Scientist: The target is a YopX protein domain-containing protein from Campylobacter: MKLQDFDFRVWEVFNKSLVYFNNSNFHSLTNYHFNDDDEVELYSGILDKNHKKIYEGDIIKFKKDIREYTTLKGVVIFEKCCFYVIDESGGYYRLGQIFDIEILGNIHEKKELLNH
The starting minibinder is: NSSSSIEKDLETVISVAEQFLKDLDDDEDDDEDKDEQIVTKFLDKVKKNKRKVKLAKILLPLMLAQKVSTEPLSDKALEKFAKAYDAAMKGLN

Here is the predicted structure of the unmutated complex.
Amino acid sequence: MKLQDFDFRVWEVFNKSLVYFNNSNFHSLTNYHFNDDDEVELYSGILDKNHKKIYEGDIIKFKKDIREYTTLKGVVIFEKCCFYVIDESGGYYRLGQIFDIEILGNIHEKKELLNH
Amino acid sequence: NSSSSIEKDLETVISVAEQFLKDLDDDEDDDEDKDEQIVTKFLDKVKKNKRKVKLAKILLPLMLAQKVSTEPLSDKALEKFAKAYDAAMKGLN
Repeated sequence: MKLQDFDFRVWEVFNKSLVYFNNSNFHSLTNYHFNDDDEVELYSGILDKNHKKIYEGDIIKFKKDIREYTTLKGVVIFEKCCFYVIDESGGYYRLGQIFDIEILGNIHEKKELLNH
Repeated sequence: NSSSSIEKDLETVISVAEQFLKDLDDDEDDDEDKDEQIVTKFLDKVKKNKRKVKLAKILLPLMLAQKVSTEPLSDKALEKFAKAYDAAMKGLN
């Protein structure tokens, strides 16, 4: 296991903000106080088409096959040891097996993107 | 010792989590009793203090995700890791 992917963010419920932790600032954890209601969201290890890091809780659009014309939209989750996306119809797709991924937002700031 | 640094706790949790994943990987027979012992060994080492528990709740899923992303695992292997991971996370609460 390599620490270069030591990367996660915290949704601070009270402050309504995301705080990011990685190998360059992990010392900030020394005095950081997690509230029980705060939500830890893991970096998936995967970048979107714009080279942005995909985190748990991100809302993405994607294609299930490289030849597919239709785009799907869903939320990134961590379940059963893997990162998945659950699309608006309830379909489950492994994050590493989908294509043309673009981050649209996250569940904390743009819930309306999910529409259903 | 209450003066233990977060860096020392971080290193300890990484090492314990690495051993947990390695022990599961080496269990080719998927022996449920052996897997249960692996989970217990992990919990005994992590539950030494609250900061190690908090770090383990972050680091174990991260390290497991990295392992799974680098290997094409069979459904049976994935089920073994998911079951042990769920038990470990339940024990941390």
Where do they meet?

Colleague: The target offers a largely hydrophobic surface, including F6, F8, F26, L42, F78 and C81, along with charged D5 and R94. The binder covers it with helices 1 and 3 and part of helix 4. All structures and binding outcomes here are a model's predictions, not measurements.

Scientist: What does the mutation L78→K do in binder helix 4?

Colleague: Computed binding hardly changes. Lysine rests against target C82 as leucine does, and its proximity to the positive target R94 carries no evident net cost. The start remains the running best, since only improvements are carried forward.

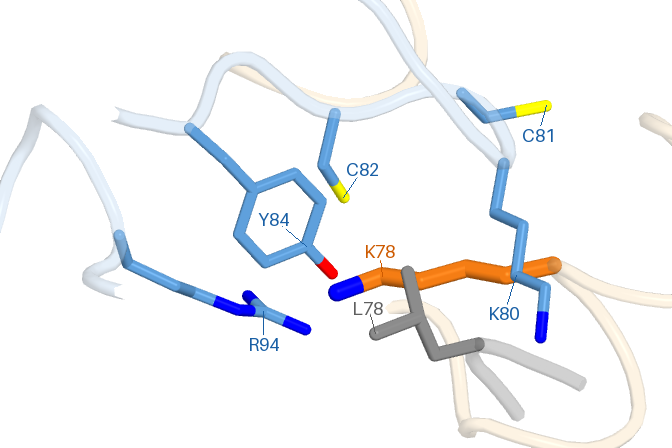
L78→K near target C82 and R94, with the old side chain gray, the new one orange and target residues blue. Here and below, any dashes link polar atoms that lie close in one sampled model; the description keeps to bonds found in a majority of the models.

Scientist: And A82→F, in the same helix?

Colleague: Computed binding goes down. Alanine only grazes target K80 and C81, and there may be no room for a ring, but the variant has no reliable pose to check.

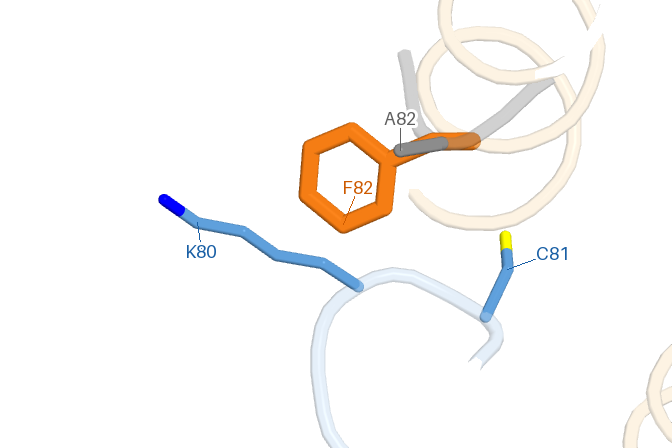
A82→F beside target K80 and C81.

Scientist: What about E18→L in helix 1?

Colleague: Expected affinity stays about level. Either side chain lies against target M1. Binder L21 and K67 gain contact with M1, while binder L62 loses it and binder E7 loses its hydrogen bond to target H27, so the changes may cancel.

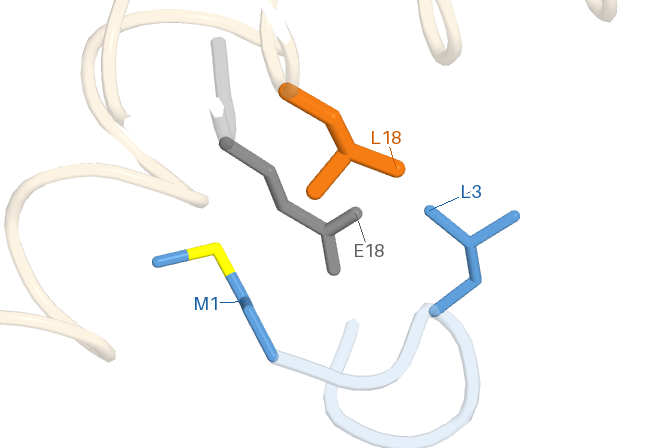
E18→L with target M1 and L3.

Scientist: How does Q66→K fare in helix 3?

Colleague: The calculation has no real preference. Glutamine touches target M1 and D5, hydrogen-bonding to the D5 backbone. Lysine keeps only M1, and binder L78 leaves target C82.

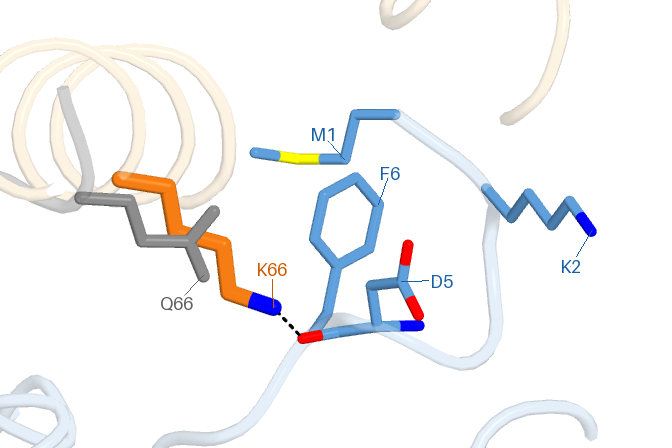
Q66→K with target M1 and D5.

Scientist: And Q66→A?

Colleague: Predicted binding is essentially unchanged. Alanine scarcely reaches target M1, and the hydrogen bonds to target D5 and H27 both disappear, suggesting that neither contributes much.

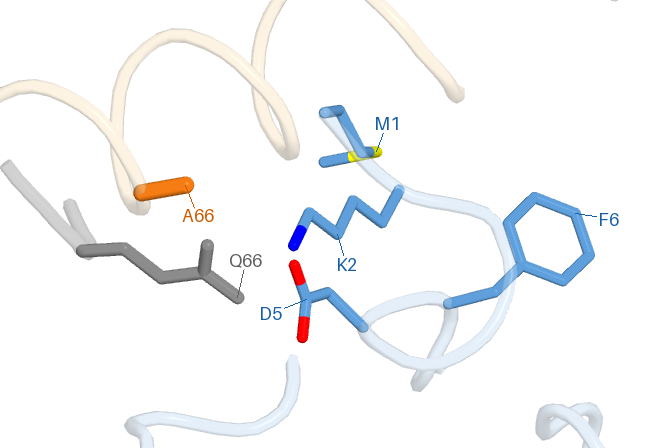
Q66→A with target M1 and D5.

Scientist: What happens with L59→E in helix 3?

Colleague: It is predicted to diminish binding sharply. Leucine sits against target F6. The variant cannot be placed reliably, but burying a carboxylate beside that nonpolar ring would probably be costly.

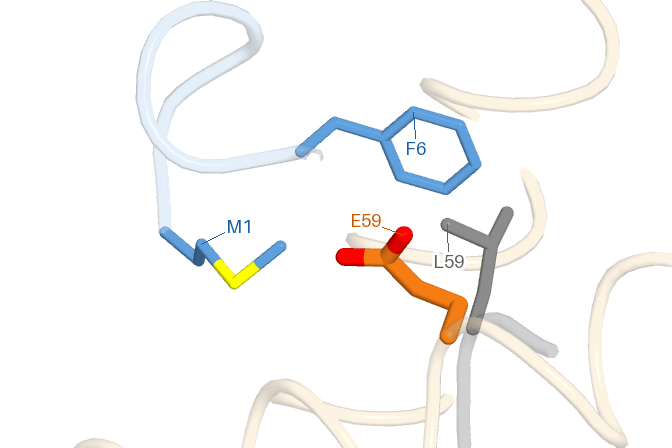
L59→E near target M1 and F6.

Scientist: Suppose Q66→K comes with Y85→V in helix 4?

Colleague: The pair is disfavored by the calculation, and its pose is uncertain. In the running best, binder Y85 leans on target C81, which valine may be too short to reach. Q66→K alone is neutral, so suspicion falls on valine or the combination.

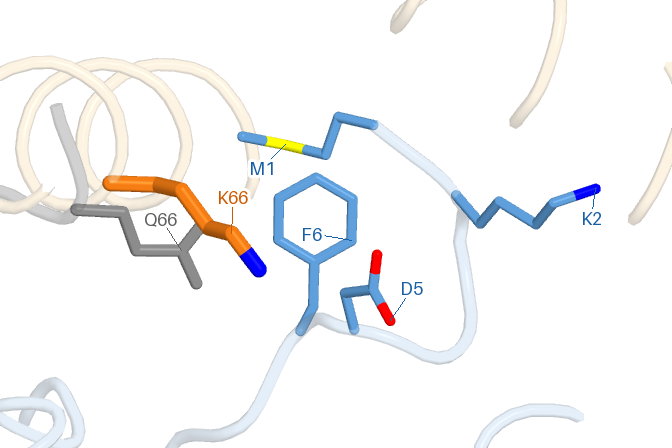
Q66→K, one of the paired mutations, near target M1 and D5.

Scientist: What does P61→F do in helix 3?

Colleague: Computed binding falls steeply. Proline just brushes target L42 and F78. No dependable pose emerges for phenylalanine, though its bulk could hold the surfaces apart.

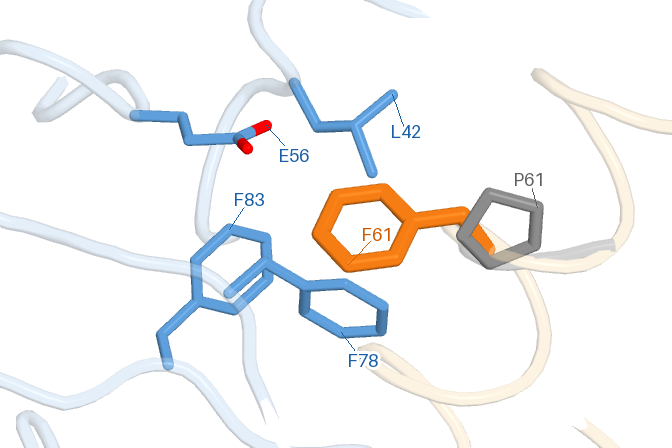
P61→F laid onto the earlier design's pose, with target L42, E56, F78 and F83.

Scientist: And P61→L together with A82→Y?

Colleague: That design is predicted to bind far more weakly. Both mutations enlarge residues that lightly touch the target, at L42 and F78 and at K80 and C81 respectively. Crowding is plausible, but the pose is unresolved and neither can be singled out.

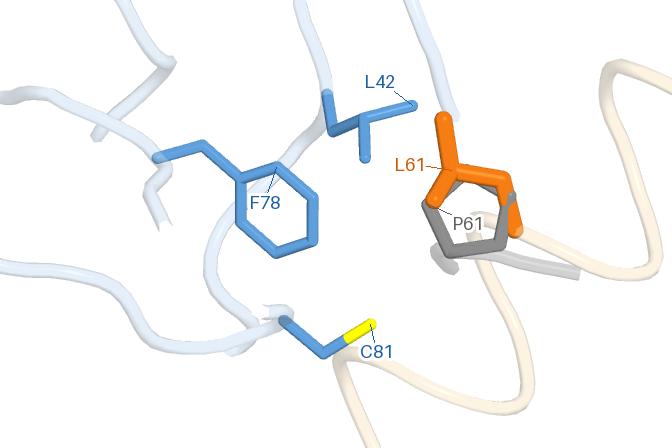
P61→L near target L42, F78 and C81.

Scientist: What about I58→Y in helix 3?

Colleague: It is expected to reduce affinity. Isoleucine nestles against target F8 and F34. Tyrosine's longer, polar-tipped side chain may fit poorly there, although its placement is uncertain.

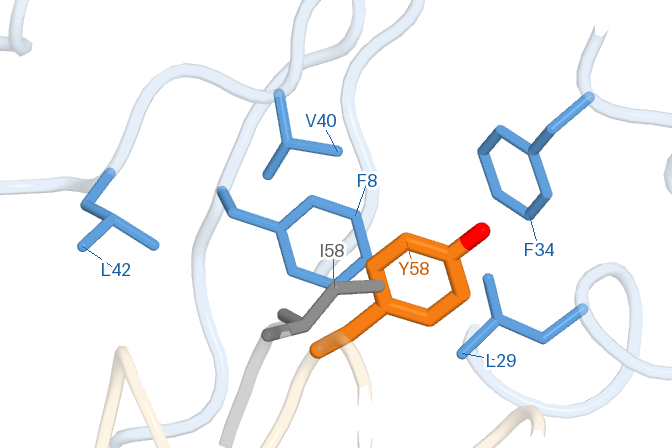
I58→Y among target F8, F34 and V40.

Scientist: Does I14→V in helix 1 change anything?

Colleague: Computed binding holds steady. Isoleucine contacts target L3, whereas the shorter valine only skims target M1, so the L3 contact seems dispensable.

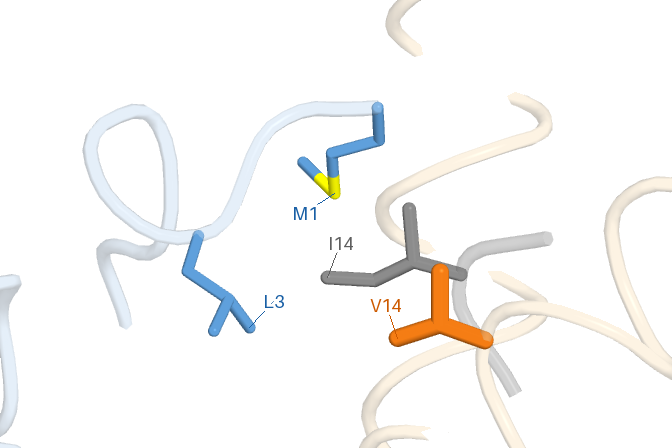
I14→V near target M1 and L3.

Scientist: How does the trial combining E7→Q and Q66→M turn out?

Colleague: Predicted affinity is much the same. In helix 1, Q7 gives up glutamate's contact with target F26 and hydrogen bond to H27. Binder M66 still touches target M1 and D5 without a hydrogen bond, and binder L62 loses M1. Again those polar bonds look optional.

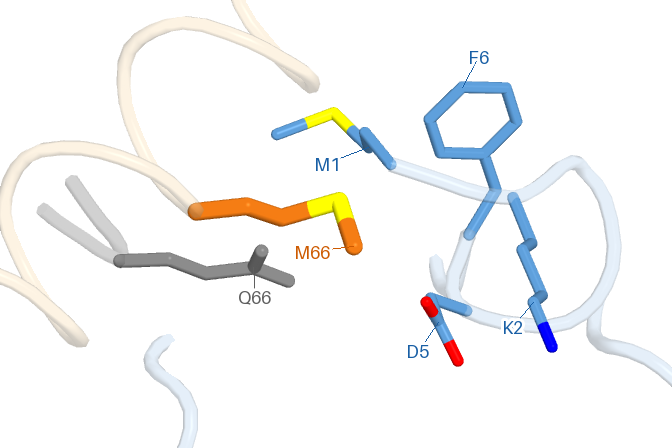
Q66→M beside target M1 and D5.

Scientist: What does I6→A do in helix 1?

Colleague: It is predicted to boost binding, and this becomes the running best. Alanine keeps the contact with target T30, but the pose shifts. Binder L62 gains target F8 and binder M63 gains target L3, while binder E7, I14 and L62 lose packing against target H27, L3 and M1 respectively. The smaller side chain may let helix 3 settle better.

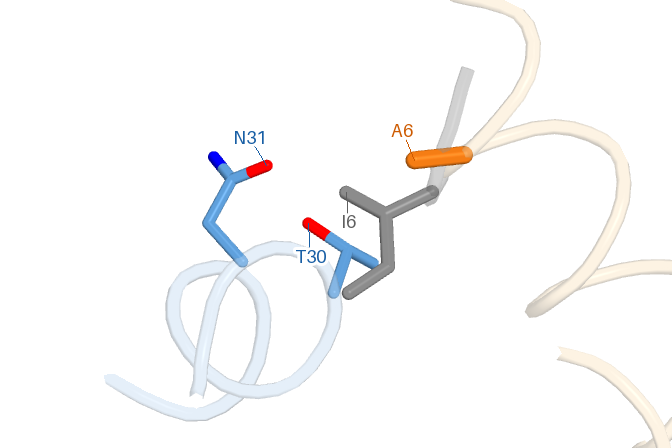
I6→A near target T30 and N31, with the old binder laid onto the new pose.

Scientist: With A6 in place, what about L59→W?

Colleague: Computed binding drops. Leucine now touches target F6 and F26, and tryptophan keeps both and adds L29. The contacts alone don't explain the decline.

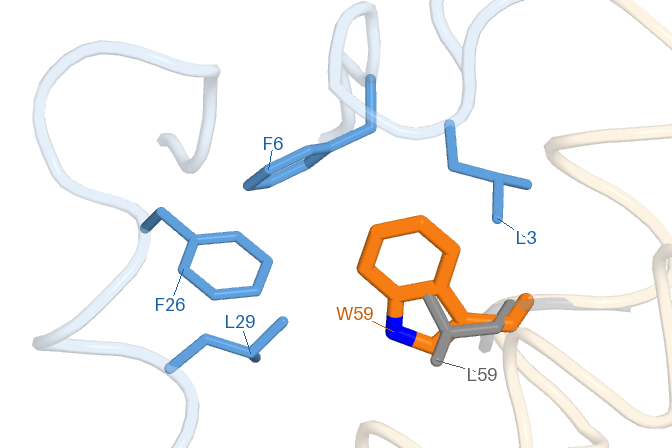
L59→W among target F6, F26 and L29.

Scientist: And F81→V in helix 4?

Colleague: The calculation disfavors it. Both side chains make only glancing contact with target C81, so the interface offers no explanation. Valine might support the binder's own helix less well.

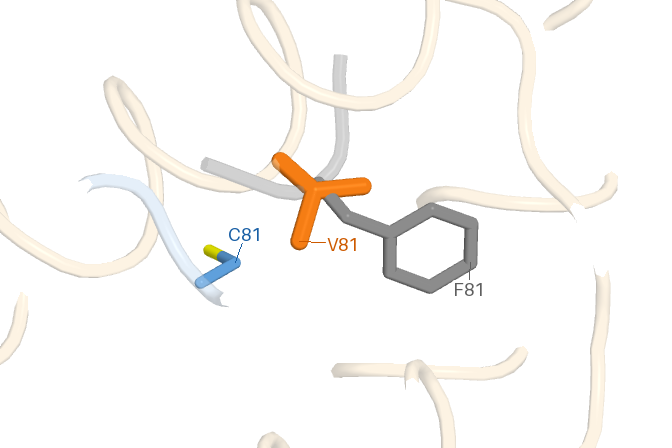
F81→V beside target C81.

Scientist: How does L62→V fare in helix 3?

Colleague: It is expected to enhance affinity, and joins A6 in the running best. Leucine touches target L3, F6, F8 and L42, and valine retains just F8 and L42. However, binder P61 and A65 now meet target L42, and binder V68 meets target C81. Less bulk here seems to let the neighbors close in.

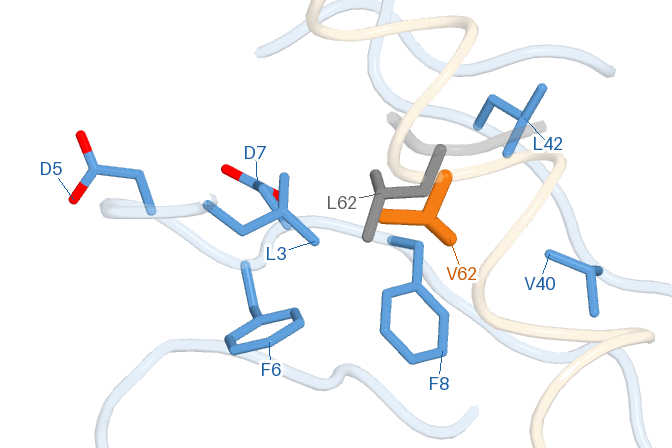
L62→V among target L3, F6, F8 and L42.

Scientist: From there, what does A6→G do?

Colleague: Computed binding barely moves, so alanine stays. Glycine nearly loses target T30, perhaps offset by binder M63 reaching target F6.

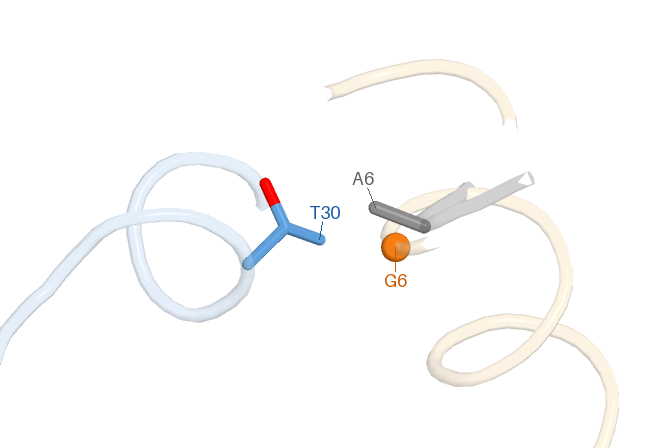
A6→G beside target T30.

Scientist: And T70→S in helix 3?

Colleague: It makes no appreciable difference to predicted binding. Neither side chain has a lasting contact with the target, and threonine is retained.

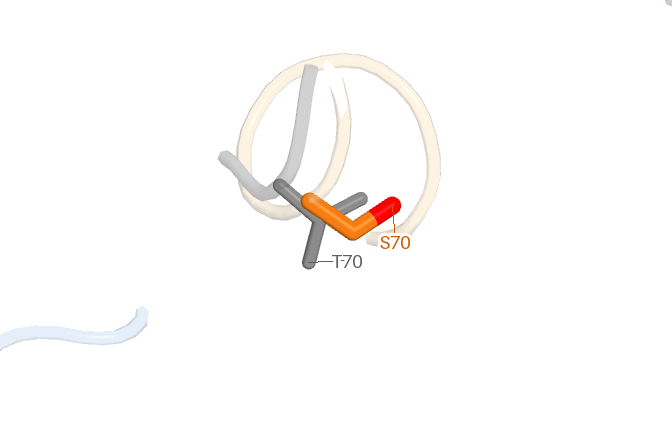
T70→S, with no target residue close enough to be drawn.

Scientist: What about Q66→A together with F81→L?

Colleague: This design is predicted to bind more tightly, and becomes the running best. Binder Q66 by now only grazes target L3, Q4 and D5, whereas alanine sits against D5. Binder L81, like phenylalanine, hardly reaches target C81, and binder L10 loses target F26. Q66→A alone is neutral in the starting design, but neither mutation is isolated in this one, so the credit goes to the pair.

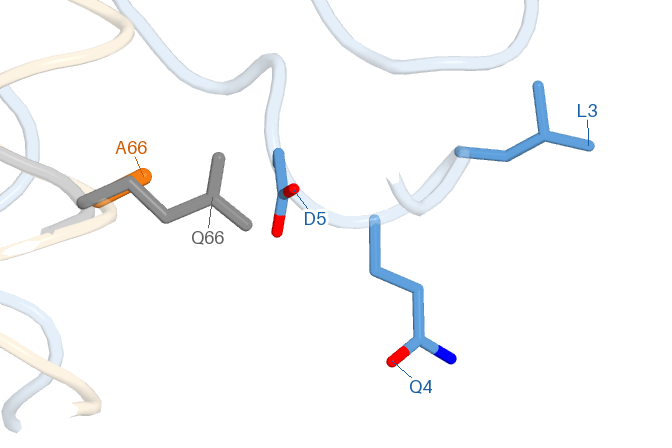
Q66→A near target L3, Q4 and D5.

Scientist: Which design is best overall?

Colleague: The one carrying I6→A, L62→V, Q66→A and F81→L. Its computed binding is far above that of the start, and its interface is predicted with confidence: NSSSSAEKDLETVISVAEQFLKDLDDDEDDDEDKDEQIVTKFLDKVKKNKRKVKLAKILLPVMLAAKVSTEPLSDKALEKLAKAYDAAMKGLN

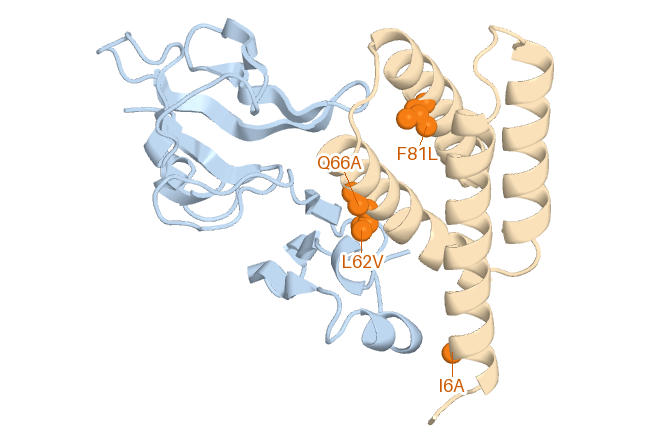
The final complex, with the target pale blue, the binder pale orange and side chains that differ from the start as orange spheres.

Scientist: So what does this target want from a binder?

Colleague: The predictions favor a compact, nonpolar face on helix 3. Binder I58 meets target F8, F34 and V40, and binder L59 meets target F6 and L29. Binder P61, V62 and A65 gather around target L42, while binder L64 and V68 cover target C81. Helix 1 adds A6 against target T30 and I14 against target F6 and F26. Binder D75 forms a salt bridge with target R94, though no trial tests its value.

The calculation prefers alanine to isoleucine at binder position 6, with nothing further gained from glycine, and valine to leucine at 62. Position 66 tolerates varied side chains, and 81 accepts leucine alongside A66, while valine there is disfavored. Above all, the predictions argue against glutamate at 59 and bulk at 61, and also against large aromatic rings at 58, 59 and 82, even though the target's own surface is rich in them.